The target is a DUF2200 domain-containing protein.

Target sequence: MNTTPKHDEQMAKLTFASVYPHYVTKIEKKGRTKDELHQVIEWLTGFDENKLQELINDKVTFKTFFEKATLNSNAHLIKGVICGYRIEDIQTPLTQQVRYLDKVVDELAKGKKMEKILRSE

Starting nanobody (VHH), numbered sequentially along the chain: QGQLVESGGGLVQPGGSLRLSCADAGDGFEFHAMAWYRQAPGKERELVARIDQHSIADYADFVKGRFTISRDNAKSTLYLQMNSLKPEDTAMYYCARIESLYDNSTRDYWGQGTRVTVSA

In silico complex, binder last:
Amino acid sequence: MNTTPKHDEQMAKLTFASVYPHYVTKIEKKGRTKDELHQVIEWLTGFDENKLQELINDKVTFKTFFEKATLNSNAHLIKGVICGYRIEDIQTPLTQQVRYLDKVVDELAKGKKMEKILRSE
Amino acid sequence: QGQLVESGGGLVQPGGSLRLSCADAGDGFEFHAMAWYRQAPGKERELVARIDQHSIADYADFVKGRFTISRDNAKSTLYLQMNSLKPEDTAMYYCARIESLYDNSTRDYWGQGTRVTVSA
Repeated sequence: MNTTPKHDEQMAKLTFASVYPHYVTKIEKKGRTKDELHQVIEWLTGFDENKLQELINDKVTFKTFFEKATLNSNAHLIKGVICGYRIEDIQTPLTQQVRYLDKVVDELAKGKKMEKILRSE
Repeated sequence: QGQLVESGGGLVQPGGSLRLSCADAGDGFEFHAMAWYRQAPGKERELVARIDQHSIADYADFVKGRFTISRDNAKSTLYLQMNSLKPEDTAMYYCARIESLYDNSTRDYWGQGTRVTVSA
């Protein structure tokens, strides 16, 4: 199934701040911690803690969020299905980047070991 | 876990409307992408619409703006508003958690469905 430029437009309007509390709730219900969530986000995006907090406070859109990120060089190793999309088949760049984030948060919630989430190979 | 119960089907005339509901008794409804599928007699089950956890929706081409998928996370309920119904929309309609379809973690996530019949 193909994503379209309209999917990127919809993703571009979401703010990271609007999604972040849902990520926290999702992983905490499964016994994971906010610190672990931040580790995963920081690995994917290259942000440090202060920058991540700034982006939340500024209510940046996902477009701005990923424009400011230095995407981990191993992000392309994030594969599989999330939200009904096979990540490796996504052709719209912003949508794929958001799905990378959705996927690693989901893996954290499902109890995957941190070393497996933070792809090194 | 899929404890999904579909309702709201019925018999309508062409051009009519129905609102389907899907109650999810399982945990974590708000974190899942959800979908409506349909199956007409003698045909394979096909995707009608889907909505992700961010409320971004996609529709099959045959919908052509006639149906609207929505979700109410407070009620753990998925909806399909069906307008301008046509005889070819006659089918059994099912809801599903999309991730369950891909990981095969439960075989009974398909419920009984709700029947929609569109006839003159």

All structures here are computed, and every verdict on binding is a prediction drawn from them rather than a measurement.

## Design 1: G28D + I56V

In the binder, G28 of CDR1 has no stable partner, while I56 of CDR2 rests against target Q10 and M11. The pair of edits is predicted to strengthen binding, and this design becomes the incumbent.

D28 forms salt bridges with target K29 and K30, and the smaller V56 sits against target H7, Q10 and L14. Binder R50 also gains a hydrogen bond to target Y85, and binder H54 reaches target Y23. Placing an acid beside the lysines is a plausible source of the gain, though neither edit is tested alone.

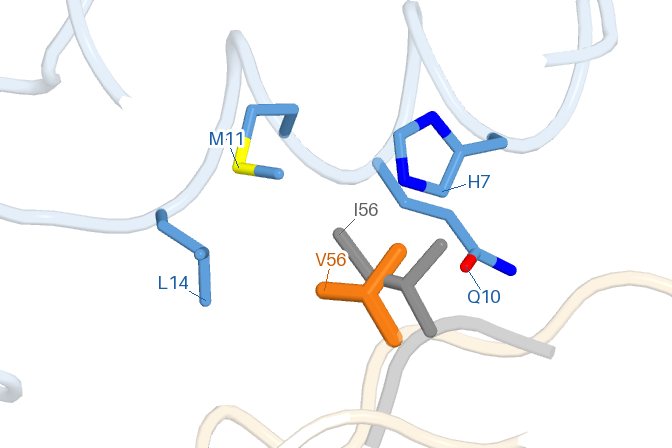
I56V beside target H7, Q10, M11 and L14, with the old side chain gray, the new one orange and target residues blue. Here and below, any dashes link polar atoms that lie close in one sampled model; the discussion ignores those that don't recur across predictions.

## Design 2: R50M + D58T

In CDR2, R50 lies against target M1 and Y85, hydrogen bonding to Y85 and the backbones of M1 and G84. Binder D58 touches target H7 and hydrogen bonds to T4 and Y85. The predicted effect is negative.

M50 contacts target M1, G84 and Y85 but makes none of arginine's hydrogen bonds. T58 touches target M1 and keeps the Y85 bond while losing T4 and H7. The thinner polar network probably accounts for the decline.

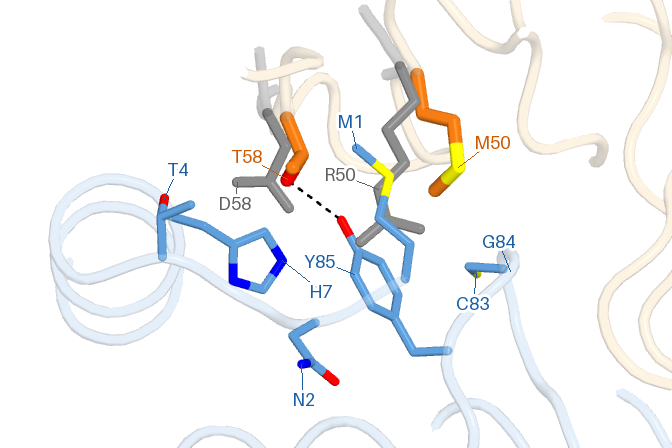
R50M + D58T near target M1, T4, H7, G84 and Y85.

## Design 3: F31I + D52I + V56Y

F31 in CDR1 leans on target T25 and K26. In CDR2, D52 touches target C83 and forms a salt bridge with R99, while V56 meets target H7, Q10 and L14. These edits are predicted to weaken binding greatly.

No reliable binding arrangement emerges. Isoleucine cannot pair with target R99, and tyrosine may crowd the space that valine fills, but the effects cannot be separated.

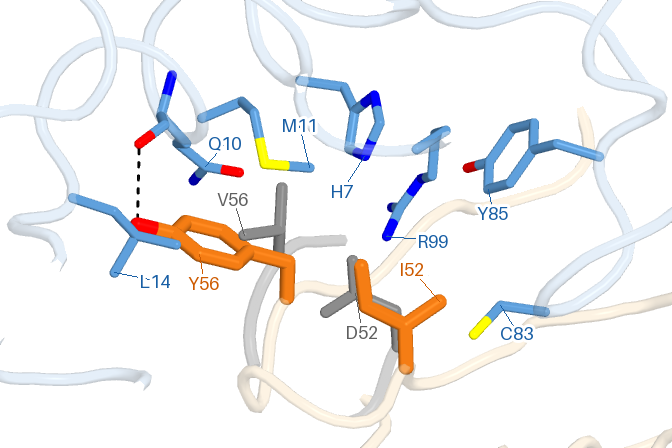
V56Y + D52I with target H7, Q10, L14, C83 and R99.

## Design 4: Q53Y + I98Q

Q53 in CDR2 only grazes target K26, C83 and D102, and I98 in CDR3 rests on target G84. The predicted effect is strongly negative.

Y53 contacts target C83 and hydrogen bonds to D102, but Q98 hardly reaches target G84, and binder R50 loses its bond to target Y85. Bulk at 53 or polarity at 98 may cost more than the new contacts return.

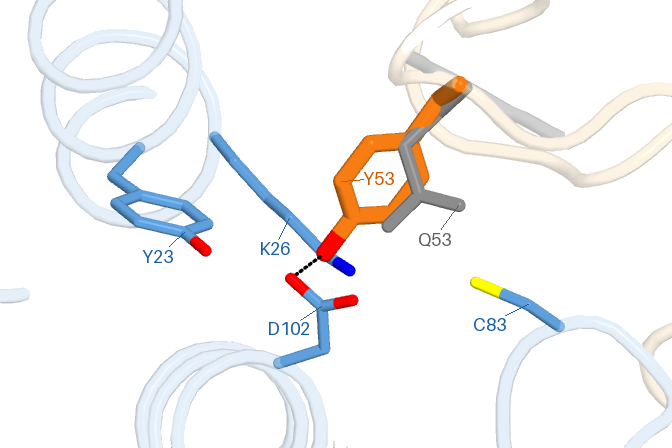
Q53Y among target Y23, K26, C83 and D102.

## Design 5: D28G + Y102F

Binder D28 pairs with target K29 and K30, and Y102 in CDR3 lies against target V81 and G84. The combination is predicted to weaken binding.

Neither G28 nor F102 holds a lasting contact. This fits a useful role for the salt bridges, although removing the tyrosine hydroxyl may also contribute.

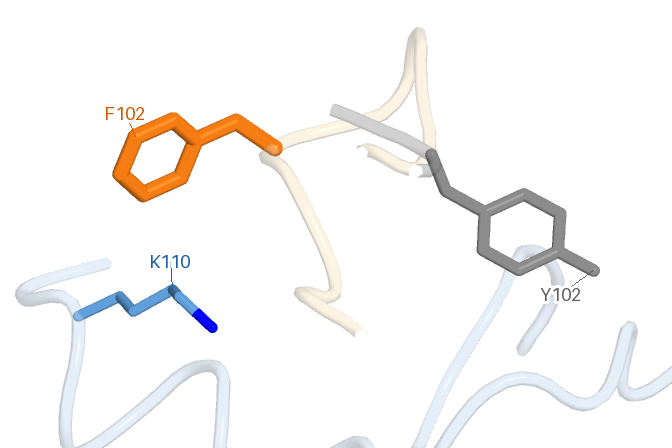
Y102F near target K110, with the old binder laid onto the new pose.

## Design 6: H54I + D58Q

H54 in CDR2 nestles among target L14, V19 and Y23 and hydrogen bonds to target D102. Binder D58 bonds to target T4 and Y85. Predicted binding weakens sharply.

The complex is too uncertain for contacts to be assigned. Histidine offers both a ring for the hydrophobic patch and a hydrogen bond donor for the acid, so a purely nonpolar isoleucine may satisfy only part of the site.

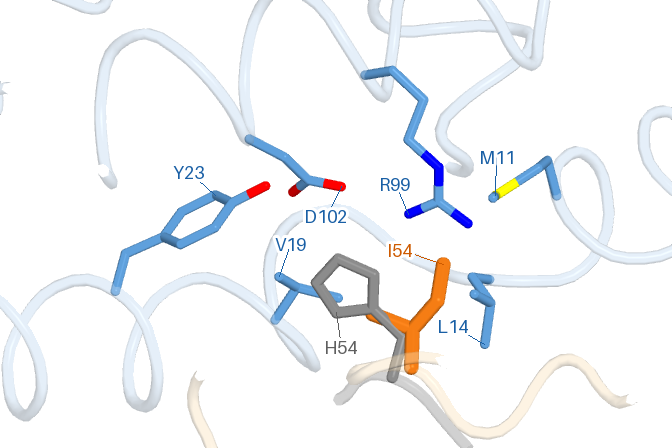
H54I with target L14, V19, Y23 and D102.

## Design 7: D28R + R50Q + H54Q

These binder edits affect D28 at target K29 and K30, R50 at target M1, G84 and Y85, and H54 at the patch around target D102. A large negative effect is predicted.

There is no dependable placement of the nanobody. R28 would put positive charge beside the target lysines, and the glutamines may lack arginine's reach and histidine's flat shape.

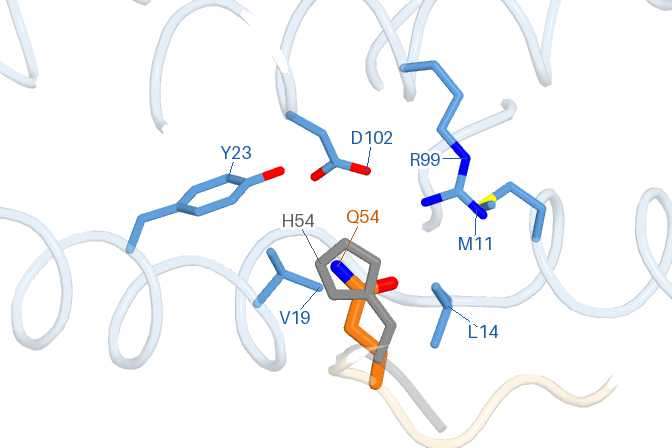
H54Q laid onto the earlier design's pose, near target L14, V19, Y23 and D102.

## Design 8: D52E + Y59F + Y102R

Binder D52 pairs with target R99, Y59 in CDR2 brushes target M1, and binder Y102 touches target V81 and G84. Together the edits are predicted to weaken binding severely.

The binding geometry becomes uncertain. Glutamate retains the charge at 52 but may be too long, or the fault may lie with either tyrosine replacement.

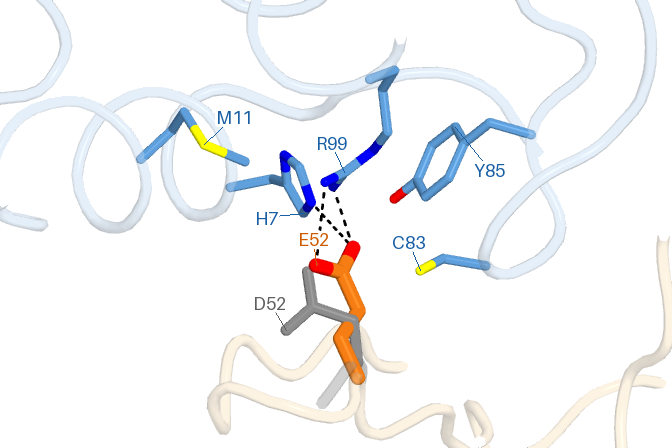
D52E beside target C83, Y85 and R99.

## Design 9: D58G + I98V

Binder D58 engages target T4, H7 and Y85, while binder I98 sits on target G84. Predicted binding is essentially unchanged, and the incumbent stays.

G58 only skims target M1 and Y85, as V98 does target C83 and G84. Binder R50 settles against target G84 but loses its Y85 hydrogen bond. The aspartate's bonds therefore look dispensable, which points suspicion toward R50M in design 2 and H54I in design 6.

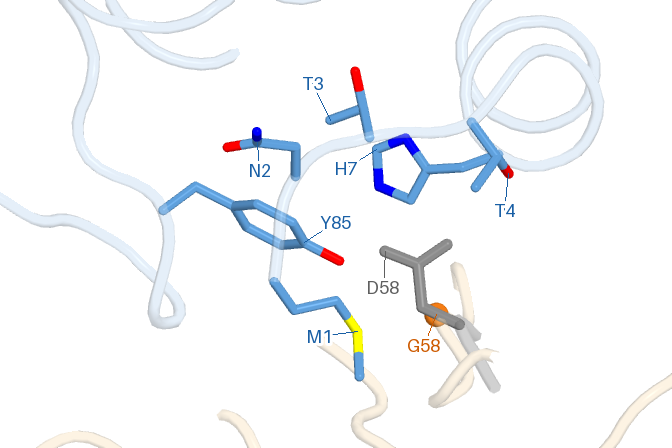
D58G near target M1, T4, H7 and Y85.

## Design 10: D28E + H54L + Y102M

In the incumbent, D28 pairs with target K29 and K30, H54 fills the site by target Y23 and D102, and Y102 meets target V81 and G84. The predicted effect is heavily negative.

No trustworthy complex results. Like isoleucine, leucine cannot hydrogen bond to target D102, a possible cause that the other edits leave unconfirmed.

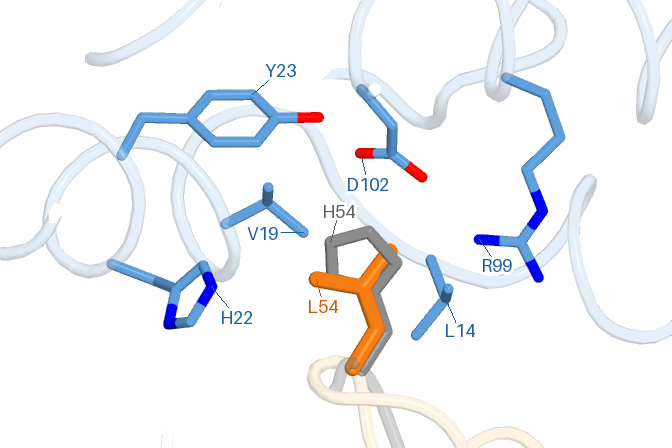
H54L among target L14, V19, H22, Y23 and D102.

## Design 11: Q53R + H54D

Binder Q53 lightly touches target K26, C83 and D102, and its neighbor H54 hydrogen bonds to that same D102. Binding is predicted to be much weaker.

The nanobody's position is left unresolved. Charge repulsion is a reasonable guess, since D54 would face target D102 and R53 would approach target K26.

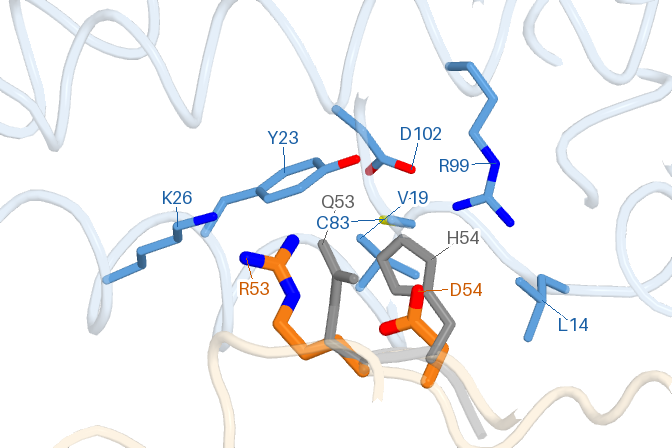
Q53R + H54D laid onto the earlier design's pose, with target Y23, K26, C83 and D102.

## Design 12: R50W + D58L

Binder R50 hydrogen bonds to target M1, G84 and Y85, and binder D58 to target T4 and Y85. This pair has a negative predicted effect.

W50 lies against target M1, C83 and Y85 and bonds to the C83 backbone. L58 touches only target H7, while binder F31 gains target K29. As with methionine, packing at 50 seems an incomplete substitute for arginine's polar contacts.

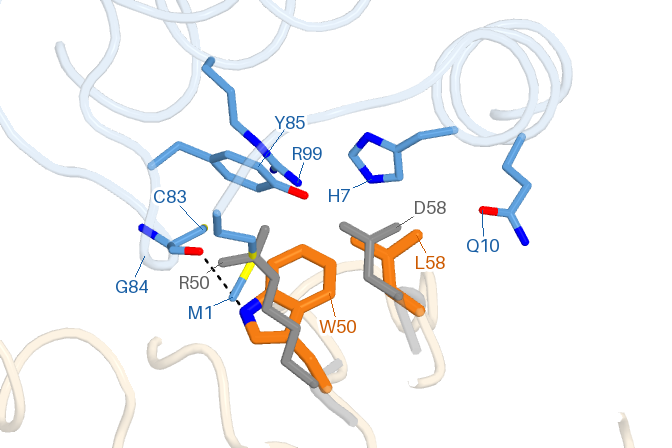
R50W + D58L with target M1, H7, C83, G84 and Y85.

## Design 13: R50N + H54N

Binder R50 spans target M1, G84 and Y85, while binder H54 links target L14, V19 and Y23 with D102. The edits are predicted to weaken binding substantially.

No convincing interface remains to inspect. Asparagine can donate hydrogen bonds, but it is probably too short at 50 and may cover too little surface at 54.

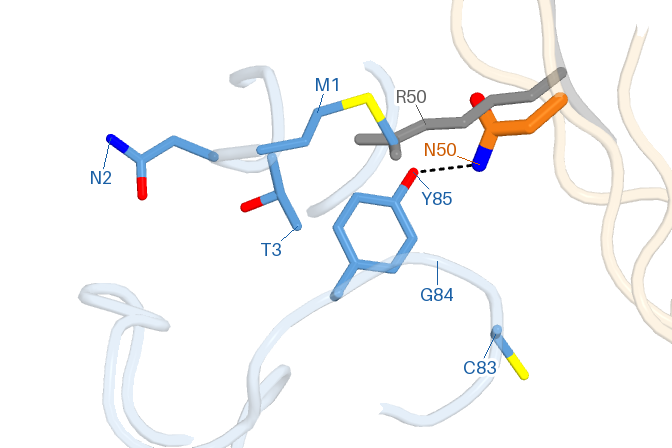
R50N near target M1, C83, G84 and Y85.

## Design 14: Q53R + Y59K

Both binder residues make only glancing contacts, Q53 with target K26, C83 and D102, and Y59 with target M1. The predicted effect is large and negative.

R53 touches target C83 and gains a salt bridge to D106, but it sits close to the positive target K26. K59 finds no steady partner, and binder R50 loses its bond to target Y85. Repulsion may outweigh the new bridge, though Y59K could share the blame.

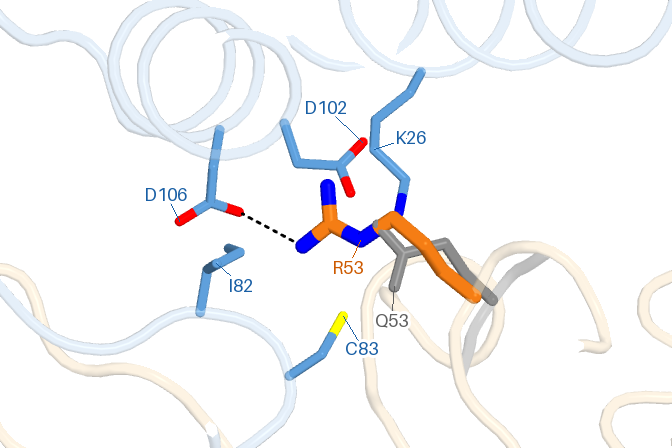
Q53R among target K26, C83, D102 and D106.

## Design 15: D58R + S100N + T106A

Binder D58 contacts target T4, H7 and Y85, whereas S100 and T106 in CDR3 have no consistent partners. The set is predicted to strengthen binding, so all three edits join the incumbent.

R58 stretches along target M1, T4, H7 and Y85 and bonds to the N2 backbone. N100 meets target I82 and makes a backbone hydrogen bond to target K110. A106 rests on target V81, which now also pairs backbone to backbone with binder N104. Binder F31 gains target K29, and binder R50 trades its bond to target Y85 for packing on G84. Wider coverage of the target's N-terminus and V81 loop likely helps, with no single edit isolated.

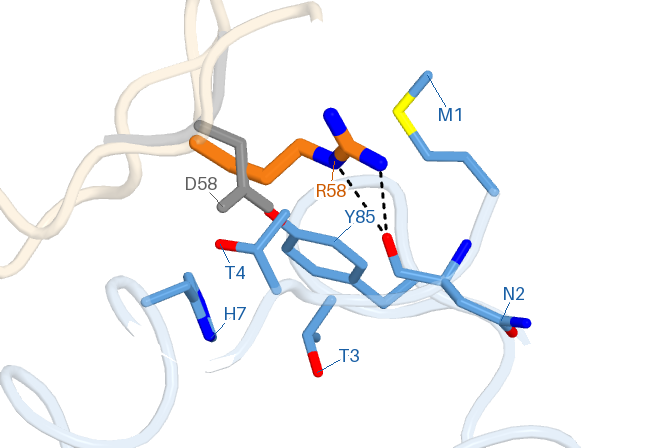
D58R alongside target M1, N2, T4, H7 and Y85.

## Design 16: A33V + N100D + Y102D

In the new incumbent, A33 of CDR1 touches target C83, N100 engages target I82 and K110, and Y102 leans on target K112. Predicted binding weakens markedly.

V33 still meets target C83, and D100 adds hydrogen bonds to the target's C83 and G84 backbone. However, binder D102 only grazes target K110, and binder R50, D52 and R58 lose packing on target G84, C83 and T4, respectively. The larger valine may displace CDR2, or the new acids may be costly to remove from water.

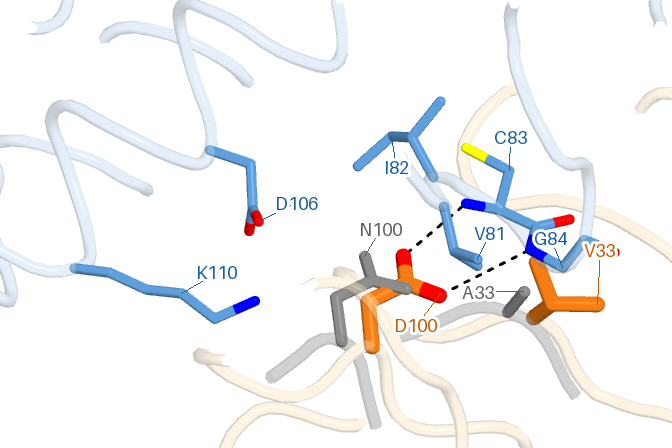
N100D + A33V near target I82, C83, G84, D106 and K110.

## Design 17: A57T + N104G

A57 in CDR2 hydrogen bonds through its backbone to target Q10. N104 in CDR3 touches target G80, bonds to K103 and pairs with the V81 backbone. The predicted effect is positive, and both edits are kept.

T57 adds a side-chain hydrogen bond to target Q10. G104 retains the backbone pairing with target V81 but gives up G80 and K103. The threonine hydroxyl may supply the gain, or glycine may let the loop sit with less strain.

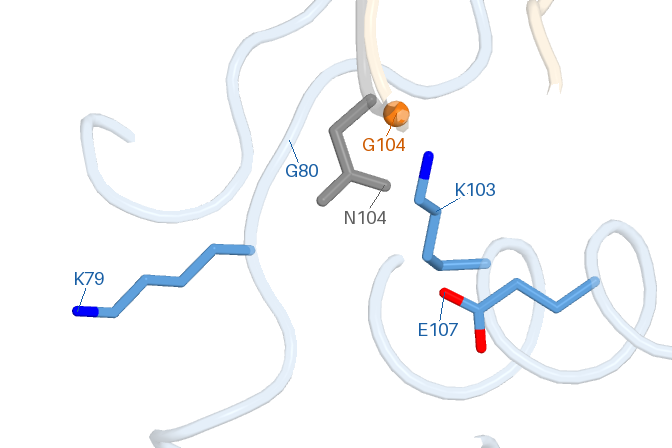
N104G with target K79, G80, K103 and E107.

## What the predictions favor

Design 17 is the best overall, carrying G28D + I56V + A57T + D58R + S100N + N104G + T106A. It is predicted to bind far more strongly than the starting nanobody, with a confidently modelled interface.

Final sequence: QGQLVESGGGLVQPGGSLRLSCADAGDDFEFHAMAWYRQAPGKERELVARIDQHSVTRYADFVKGRFTISRDNAKSTLYLQMNSLKPEDTAMYYCARIENLYDGSARDYWGQGTRVTVSA

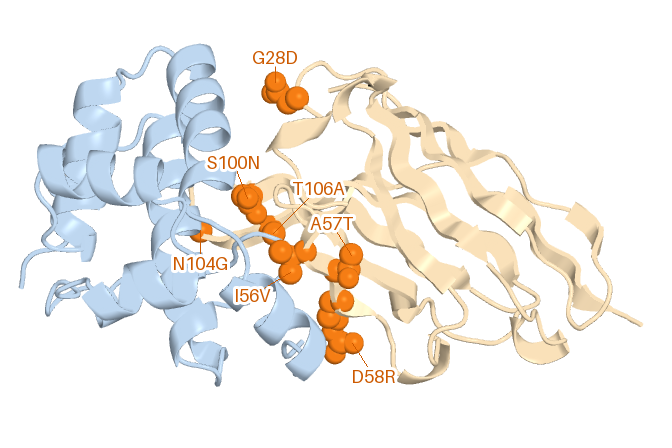
The final complex, with the target pale blue, the binder pale orange and side chains that differ from the start as orange spheres.

The predictions favor keeping the binder's CDR2 core: arginine at 50 for target M1, G84 and Y85, aspartate at 52 for target R99, and histidine at 54 for the hydrophobic patch beside target D102. Every design that replaces one of these fares worse, though always with other edits present.

Around that core, the favored binder has an acid at 28 facing target K29 and K30, phenylalanine at 31 against target T25 and K26, and a small alanine at 33 on target C83. Compact V56, hydroxyl-bearing T57 and long R58 cover the target's N-terminal region. In CDR3, nonpolar residues at 98 and 106, a neutral amide at 100 and the backbone at 104 follow the target loop from V81 to G84, with tyrosine at 102 beside target K110.

The predictions argue against bulky or positive residues at binder position 53, added acids in CDR3, and like charges facing each other, although each warning rests on combined edits. They favor extending the edges of the interface while leaving its core intact.